# An antibody Fv against a putative phage DNA packaging-like protein

The surface this antibody covers on its target, a bacterial putative phage DNA packaging-like protein, is a patch of helices flanked by two loops. The helices offer a mix of hydrophobic and polar side chains, and both loops carry acidic residues. Every structure and outcome here comes from computation, with no experiment to confirm it.

Target sequence: MILTVDEVKDFLKIDHEYDNQLIYSLIIAAENYIKNATGIEFDDSNELAKLAVKILVSHWYENREINTDKSSKLSFSIDAILTQLKYCYESNIKIEDD

Starting Fv: VH: DVQLQESGPSLVKPSQTLSLTCSVTGDSITRRYWSWIRKFPGNRLEYMGYVLFNGTTFYNPSLKSRISITRDTSKNQYYLDLNSVTTEDTATYYCANEPNEYWGQGTLVTVSA VL: DIVLTQSPATLSVTPGNSVSLSCRASQSVKKDLHWYQQKSHESPRLLIKYASESVSGIPSRFSGSGSGTDFTLSINSVETEDFGMYFCQQNDDLISTFGGGTKLEIK

Predicted structure:
Amino acid sequence: MILTVDEVKDFLKIDHEYDNQLIYSLIIAAENYIKNATGIEFDDSNELAKLAVKILVSHWYENREINTDKSSKLSFSIDAILTQLKYCYESNIKIEDD
Amino acid sequence: DVQLQESGPSLVKPSQTLSLTCSVTGDSITRRYWSWIRKFPGNRLEYMGYVLFNGTTFYNPSLKSRISITRDTSKNQYYLDLNSVTTEDTATYYCANEPNEYWGQGTLVTVSA
Amino acid sequence: DIVLTQSPATLSVTPGNSVSLSCRASQSVKKDLHWYQQKSHESPRLLIKYASESVSGIPSRFSGSGSGTDFTLSINSVETEDFGMYFCQQNDDLISTFGGGTKLEIK
Repeated sequence: MILTVDEVKDFLKIDHEYDNQLIYSLIIAAENYIKNATGIEFDDSNELAKLAVKILVSHWYENREINTDKSSKLSFSIDAILTQLKYCYESNIKIEDD
Repeated sequence: DVQLQESGPSLVKPSQTLSLTCSVTGDSITRRYWSWIRKFPGNRLEYMGYVLFNGTTFYNPSLKSRISITRDTSKNQYYLDLNSVTTEDTATYYCANEPNEYWGQGTLVTVSA
Repeated sequence: DIVLTQSPATLSVTPGNSVSLSCRASQSVKKDLHWYQQKSHESPRLLIKYASESVSGIPSRFSGSGSGTDFTLSINSVETEDFGMYFCQQNDDLISTFGGGTKLEIK
């Protein structure tokens, strides 16, 4: 898991227990989104992957009651992060592969 | 305000796929998350799975390879497919929104040869 | 899976008396525990959310208490319309689970 529910709650300044299942679901959705976009399954050791999860979950959580194009408008900034994640991973793979 | 209505066949043969539709009015299925829940004879409730507002799905592990939840946002409908049914899948099926504040009326599906 | 154990399975009560229904979780679900009523031929109706929070349109005679693993639904002065099934549900895990139910019936 790239981030825990508690880490995300800390980031979002959530101090109640009402949305724990929703936040858990959004973290898993964000991890799947990143995996589908990059082909890579990241863990908690990658700070850019953590940032990507924070952005996705923050966007979805803030828009959980909104039925608009706004929920899909985050794609430009996250696309840039996902491109860097894929590029950095490919570079690390070349180094580690002997 | 929010209304959910299940529709589909009331009788399904063993080994077939059970397919149900939930039609939603008064809210968009691109908001919150939307569930399928069933009640067996004997009053046991089982949470089957849900689809998030962003289209991501989560399934009960007991059903994992047999269940599929999909949606059509243009029709404001979401769907349940349960593959390879047996008589043990006979139940009343409900659609509901999270946090399960609104439920459909339920539809009895009997699995019988 | 988080197992919810409801007790008693059946509770017989004379209208006007008060009752308490128990729900115990196999691990802490914090306050993410919800109570439903289901009468014959009806859909479940949410009575109490988050262990103790009231729901609009639900009579004040219904109240909930507890946190962690032990939860109670209380019905003060049971009315004839209250007879039916009562279920608890946890939403702390990725997939929710329900208790086995308590049947409230007239004595």

Residues are numbered sequentially along each chain, with no antibody numbering scheme. Each design mutates the incumbent, the best design so far, and is compared with it.

## CDR-H2 and the helical face

What happens with heavy-chain F53M and light-chain D93E?

Prediction: This design scores below the incumbent and has no reliable pose. Heavy-chain Phe53 originally lies against the target's Leu26, Trp60 and Arg64, while light-chain Asp93 hydrogen-bonds to target Gln21 through its backbone. Methionine is hydrophobic but may fill that space less well than a flat ring.

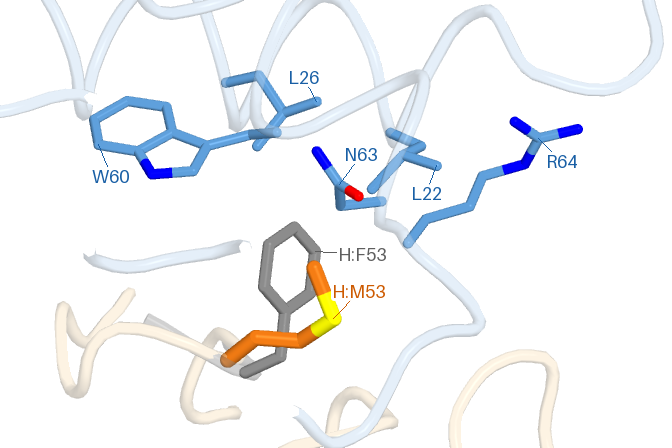
Heavy-chain F53M overlaid on the earlier pose near Leu26, Trp60 and Arg64, with the old side chain gray, the new one orange and target residues blue. These views use one predicted model apiece and draw its polar contacts as dashes; only those that persist from model to model count as bonds in the text.

How do heavy-chain S28A and F53I fare with light-chain S96Y?

Prediction: Binding is reduced, and the model cannot place the Fv with confidence. Neither serine has a steady target contact in the incumbent. That makes the swap of Phe53's ring for a shorter, branched side chain a suspect, though a bulky Tyr96 could also interfere.

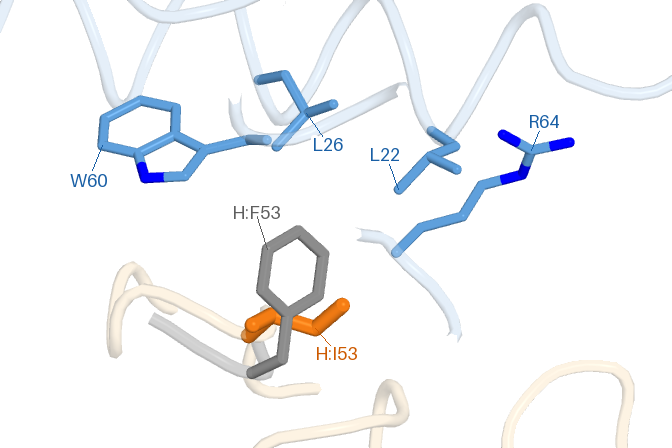
Heavy-chain F53I on the earlier pose, beside target Leu26, Trp60 and Arg64.

What about heavy-chain S28Q and F53A with light-chain D32E?

Prediction: The design is expected to be a weaker binder, again with an uncertain pose. Of the original residues, only Phe53 steadily touches the target, and alanine's methyl group is unlikely to span the same surface.

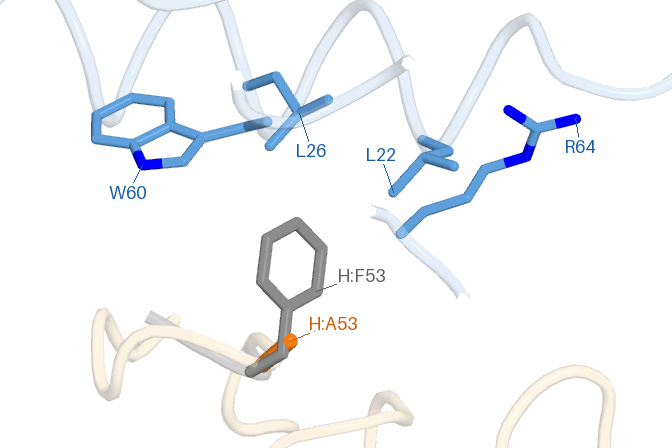
Heavy-chain F53A on the earlier pose, with target Leu22, Leu26, Trp60 and Arg64.

What follows from heavy-chain L52R and F58V plus light-chain E53D?

Prediction: The combination is damaging, and no dependable complex emerges. Heavy-chain Leu52 and Phe58 both rest on target Ser25, with Phe58 also reaching Ile28. Light-chain Glu53 hydrogen-bonds to target Tyr18. Charge at the helical face or the reduced reach of valine and aspartate could each be responsible.

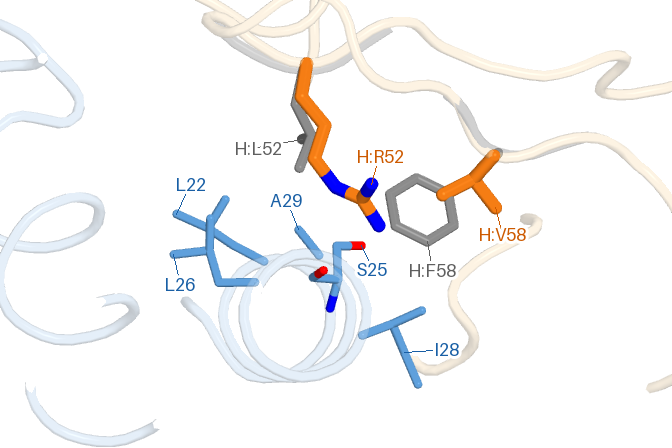
Heavy-chain L52R and F58V on the earlier pose, near target Ser25, Leu26 and Ile28.

How does the Fv respond to heavy-chain T30Q and L52P with light-chain N91R?

Prediction: It scores below the incumbent and lacks a settled pose. Heavy-chain Thr30 only grazes target Ile66 and Asn67, whereas Leu52 meets Ser25 and light-chain Asn91 meets Gln21. Proline may distort CDR-H2, and arginine may crowd Gln21.

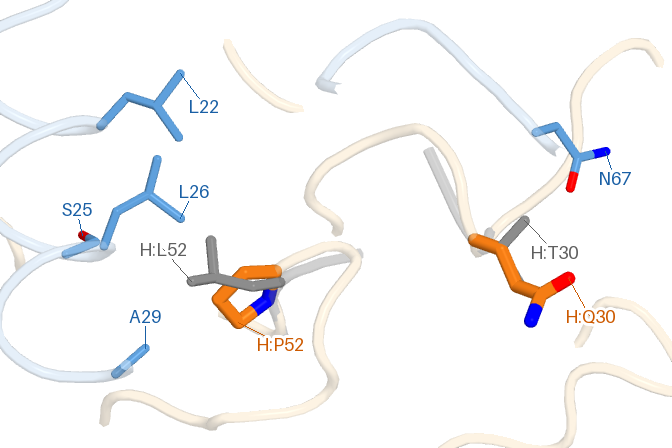
Heavy-chain L52P and T30Q on the earlier pose, with target Ser25, Leu26 and Asn67.

## Around Gln21 and Ser25

What do light-chain K30V, E53D and L94F do?

Prediction: Binding is reduced, with no trustworthy pose to inspect. In the incumbent, Lys30 lies against target Glu17 and Glu53 against Tyr18. Leu94 sits on target Tyr24 and Ser25 while its backbone bonds to Gln21. Valine removes a positive charge beside an acid, and phenylalanine may be too broad for leucine's place.

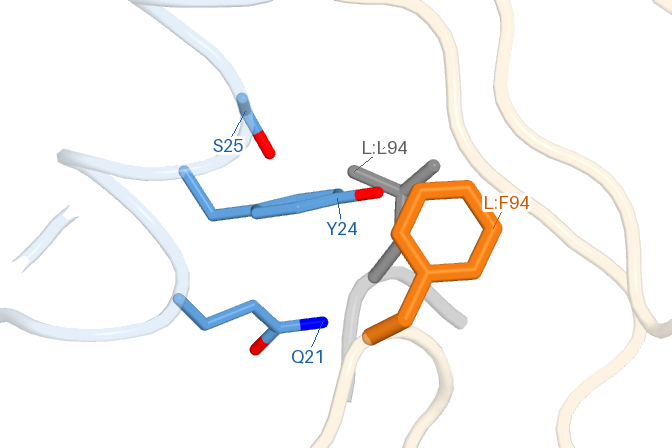
Light-chain L94F beside target Gln21, Tyr24 and Ser25.

Where do heavy-chain Y33V and F53Y with light-chain N91L leave the design?

Prediction: It falls below the incumbent, and its placement is unclear. Heavy-chain Tyr33 originally hydrogen-bonds to target Gln21 and covers Leu22, while light-chain Asn91 also touches Gln21. Both replacements remove polar groups around that glutamine, so the loss need not come from the hydroxyl added at position 53.

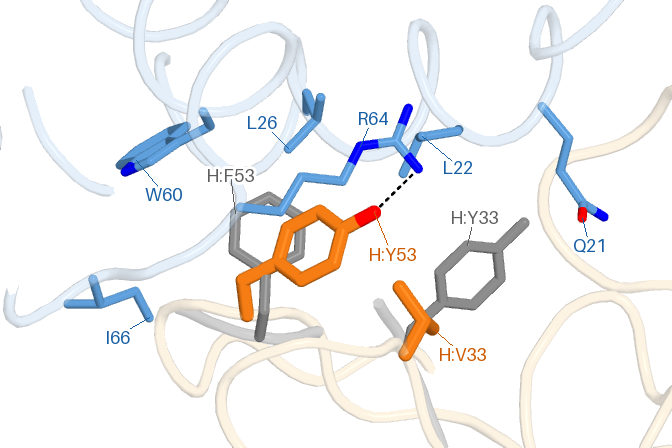
Heavy-chain F53Y and Y33V among target Gln21, Leu22, Leu26 and Trp60.

What is the effect of heavy-chain F53S with light-chain L94V?

Prediction: A weaker binder is expected, without a convincing pose. Both side chains shrink, probably leaving less cover for target Leu26 and Trp60 on one side and Tyr24 and Ser25 on the other.

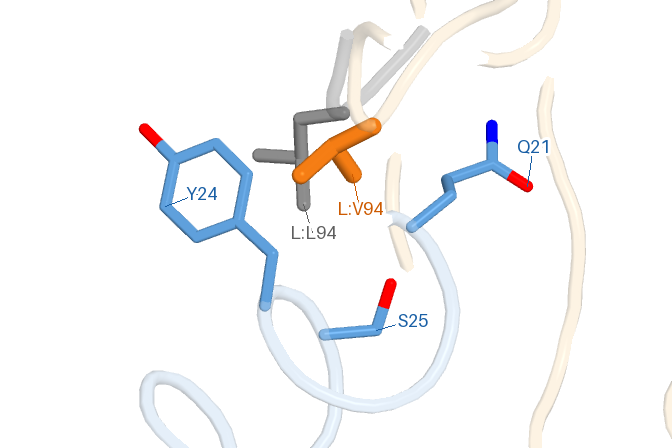
Light-chain L94V on the earlier pose, by target Gln21, Tyr24 and Ser25.

And heavy-chain R31Y and Y50K with light-chain I95T?

Prediction: These mutations are damaging together, and the binding mode is unresolved. Heavy-chain Arg31 originally bonds to the backbone of target Glu65 and touches Asn67, Tyr50 bonds to Ser25, and light-chain Ile95 has no steady contact. Taking positive charge from an acidic loop and placing it by a neutral helix face may suit neither site.

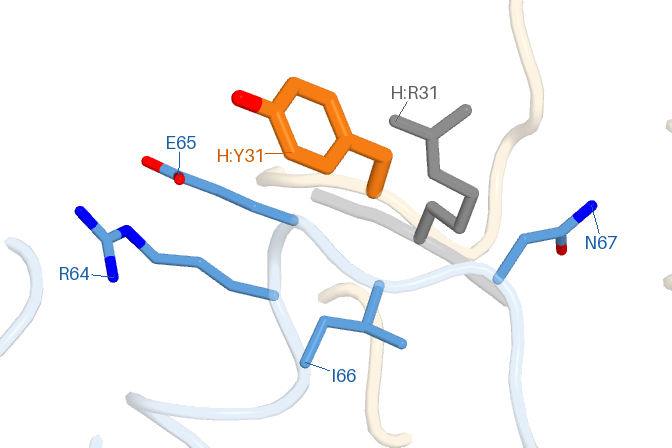
Heavy-chain R31Y near target Arg64, Glu65, Ile66 and Asn67.

## The Trp60 edge and the acidic loops

What comes of heavy-chain N54L and T56N?

Prediction: This is expected to be a much stronger binder, and it becomes the incumbent. Leu54 lies on target Trp60 as asparagine did, but offers a hydrophobic partner for the indole ring. Asn56 only brushes Ala29, where threonine packed. Elsewhere, heavy-chain Arg32 gains a salt bridge to target Asp19 while approaching the like-charged Arg64, and heavy-chain Tyr50 loses its bond to Ser25. The gain cannot be assigned to either mutation alone.

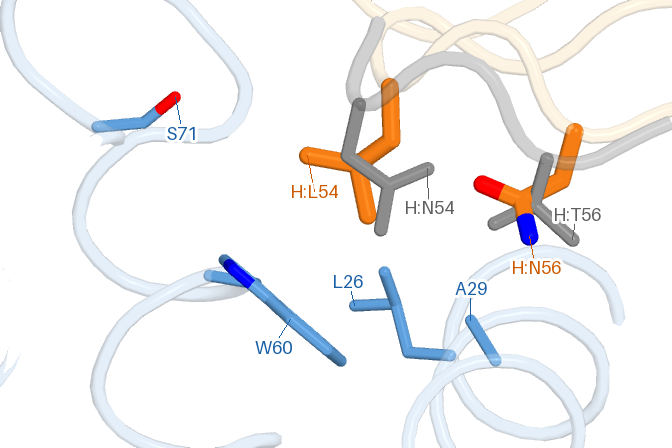
Heavy-chain N54L and T56N with target Leu26, Ala29 and Trp60.

How does heavy-chain R32Y fare alongside light-chain Y50R and L94Y?

Prediction: Binding is sharply reduced, and no firm pose remains. Tyrosine cannot reproduce Arg32's salt bridges to target Asp19 and Glu65. The light chain also gives up the ring lying on target Glu17 and Tyr18, and enlarges the residue against Tyr24, Ser25 and Ile28.

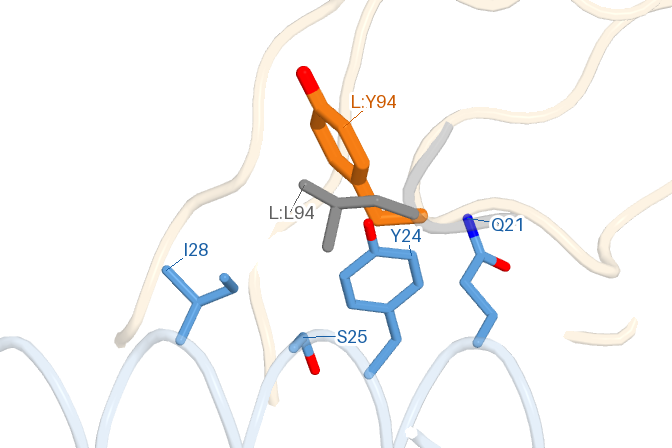
Light-chain L94Y on the earlier pose, near target Gln21, Tyr24, Ser25 and Ile28.

What happens with light-chain K30R, D92Y and D93G?

Prediction: Binding is improved, and all three mutations carry forward. Arg30 keeps lysine's salt bridge to target Asp6 and adds one to Glu17, despite sitting near Lys9. Tyr92 merely skims Tyr24, but it removes an acid that lay close to Glu17. Light-chain Asp32 takes over that acid's hydrogen bond to Asn20, along with its proximity to Glu17, and Gly93 bonds to Gln21 through its backbone. A better charge match is a plausible explanation.

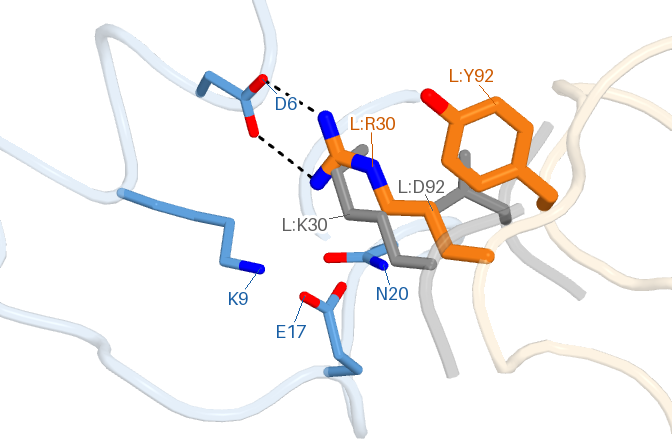
Light-chain K30R and D92Y with target Asp6, Lys9, Glu17 and Asn20.

What about heavy-chain R32Y paired with light-chain Y92K?

Prediction: The pair scores far below the incumbent. Tyr32 keeps the backbone bond to target Arg64 and leans on that residue, but the salt bridges to Asp19 and Glu65 disappear. Lys92 has as little contact with Tyr24 as tyrosine did. Light-chain Asp32 and Ser96 also lose bonds to target Asn20 and Gln21. Leaving Asp19 without its positive partner is a likely cost.

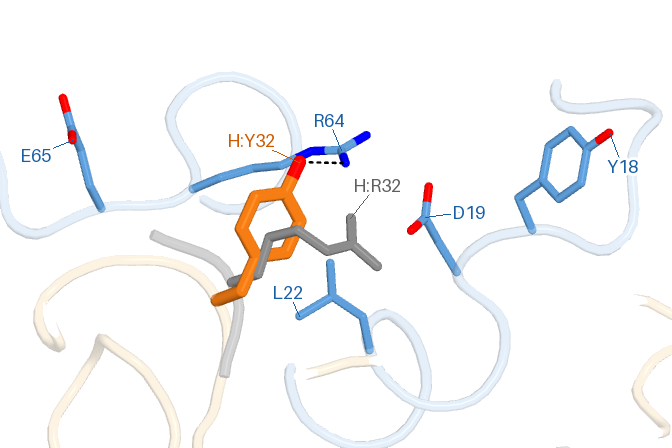
Heavy-chain R32Y among target Asp19, Arg64 and Glu65.

What if heavy-chain L54N and light-chain R30K and G93D restore the starting residues?

Prediction: The result is expected to be a weaker binder. Asn54 still touches target Trp60 and Asp93 keeps the backbone bond to Gln21. Lys30, however, barely reaches Asp6 and forms neither of arginine's salt bridges. Light-chain Asp32 loses its bond to Asn20, while heavy-chain Tyr50 regains its bond to Ser25.

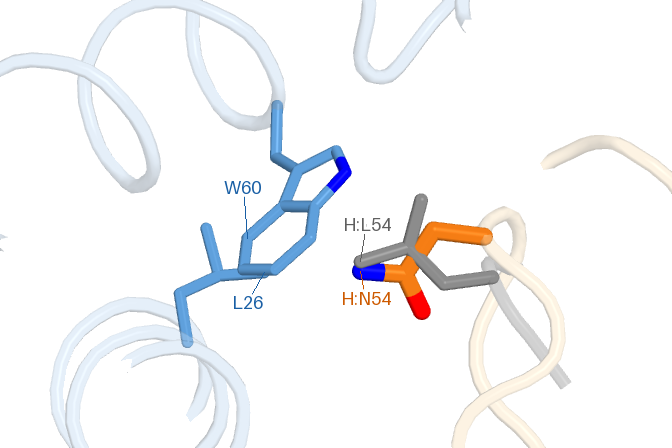
Heavy-chain L54N beside target Leu26 and Trp60.

And if heavy-chain L54N is combined with light-chain Y92D and G93D?

Prediction: Binding is essentially unchanged, and the incumbent stays. The contacts with target Trp60 and Gln21 at the mutated positions persist, and Asp92 only grazes Asn20 and Tyr24. Light-chain Arg30 loses its bridge to Glu17 but keeps Asp6. Comparison with the previous design points to Arg30 as useful, although position 92 also differs. Leu54 appears dispensable here, which cautions against crediting it with the earlier large gain.

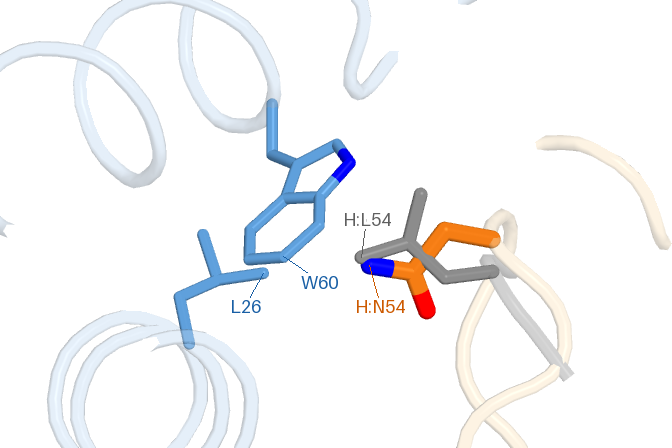
Heavy-chain L54N with target Leu26 and Trp60.

## CDR-H1 and its neighbors

How do heavy-chain R32K and F53D perform?

Prediction: They are severely damaging, leaving no credible pose. Lysine retains a positive charge, though it may not span target Asp19 and Glu65 as arginine does. Aspartate puts a negative charge where a ring covered Leu26 and Trp60, probably a poor trade even with Arg64 nearby.

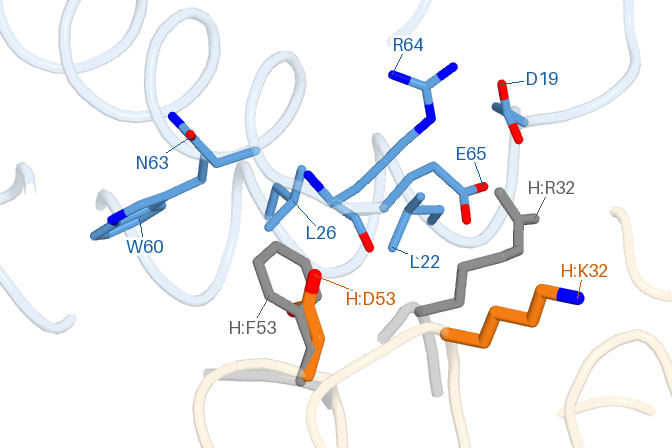
Heavy-chain F53D and R32K on the earlier pose, with target Asp19, Leu26, Trp60, Arg64 and Glu65.

What do heavy-chain Y33F and light-chain L94I change?

Prediction: Binding is reduced. Phe33 still covers target Gln21 and Leu22 but lacks the hydroxyl that bonded to Gln21. Ile94 reproduces leucine's contacts, while light-chain Asn91 and Ser96 lose theirs with Gln21. A weakened polar network around that glutamine is the likelier explanation, though neither mutation is tested alone.

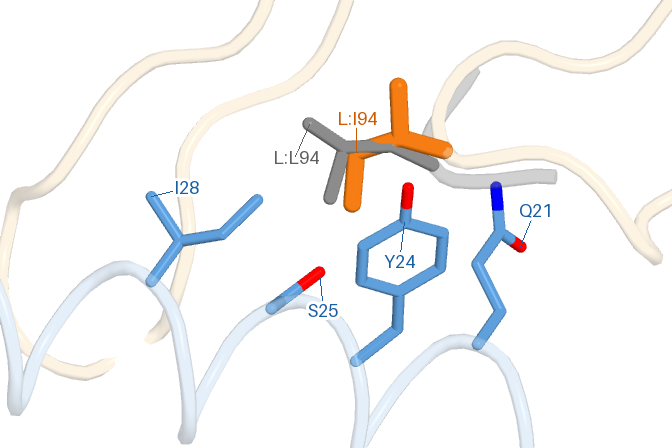
Light-chain L94I against target Gln21, Tyr24, Ser25 and Ile28.

What results from heavy-chain R32G and P99R with light-chain Y50I?

Prediction: This design scores above the incumbent and replaces it. Gly32 gives up arginine's salt bridges but keeps the backbone bond to target Arg64. Where proline had no steady contact, Arg99 now bridges to Asp19 and lies on Tyr18, although it too is near Arg64. The positive charge thus appears to move from CDR-H1 to CDR-H3, a replacement the R32Y designs lacked.

Light-chain Ile50 rests on target Glu17 and Tyr18 without tyrosine's hydrogen bond. Heavy-chain Thr30 gains a backbone bond to Ile66, while light-chain Gly93 loses its bond to Gln21.

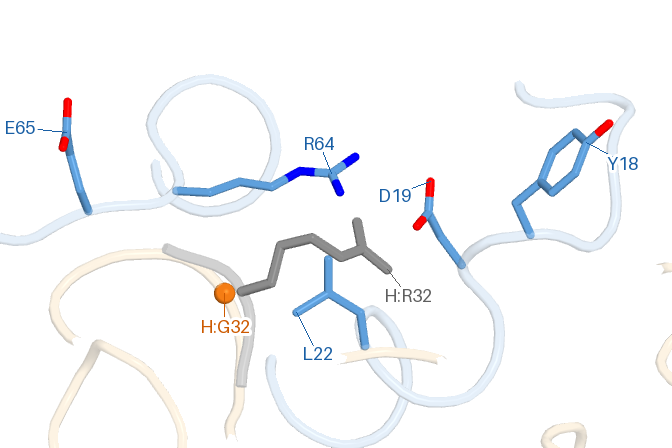
Heavy-chain R32G near target Tyr18, Asp19, Arg64 and Glu65.

## What this surface wants

That last design is the best overall, with a confidently modelled interface and predicted binding far better than the start. It carries heavy-chain R32G, N54L, T56N and P99R, and light-chain K30R, Y50I, D92Y and D93G.

Final Fv: VH: DVQLQESGPSLVKPSQTLSLTCSVTGDSITRGYWSWIRKFPGNRLEYMGYVLFLGNTFYNPSLKSRISITRDTSKNQYYLDLNSVTTEDTATYYCANERNEYWGQGTLVTVSA VL: DIVLTQSPATLSVTPGNSVSLSCRASQSVRKDLHWYQQKSHESPRLLIKIASESVSGIPSRFSGSGSGTDFTLSINSVETEDFGMYFCQQNYGLISTFGGGTKLEIK

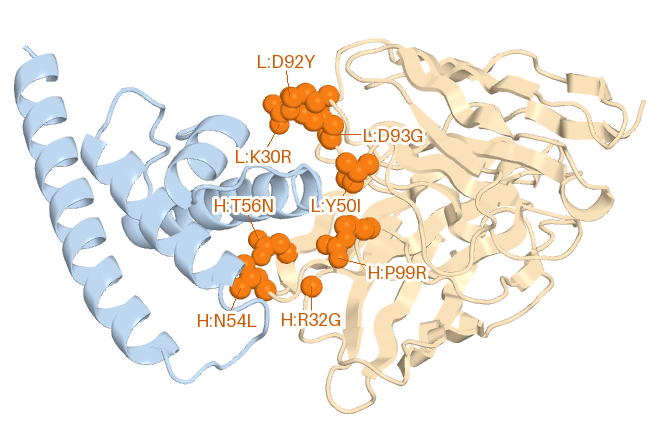
The final complex, with the target pale blue, the binder pale orange and side chains that differ from the start as orange spheres.

The predictions favor hydrophobic cover on the target's helices: heavy-chain Phe53 on Leu26 and Trp60, Leu52 and Phe58 around Ser25, and light-chain Leu94 on Tyr24 and Ile28. Every design replacing one of these scores lower, though always with other mutations present. Target Gln21 appears to want hydrogen-bond partners, supplied by heavy-chain Tyr33, light-chain Ser96 and the CDR-L3 backbone.

At the acidic edges, the predictions favor arginine: light-chain Arg30 for Asp6 and Glu17, heavy-chain Arg31 for Glu65, and heavy-chain position 32 or 99 for Asp19. Backbone bonds from CDR-H1 to target Arg64 and Ile66 complete the interface, while heavy-chain 54 and light-chain 92 and 93 seem more forgiving. The changes to avoid, on these predictions, are shrinking or charging the hydrophobic contacts, stripping polar groups from around Gln21, and removing Asp19's positive partner without supplying another.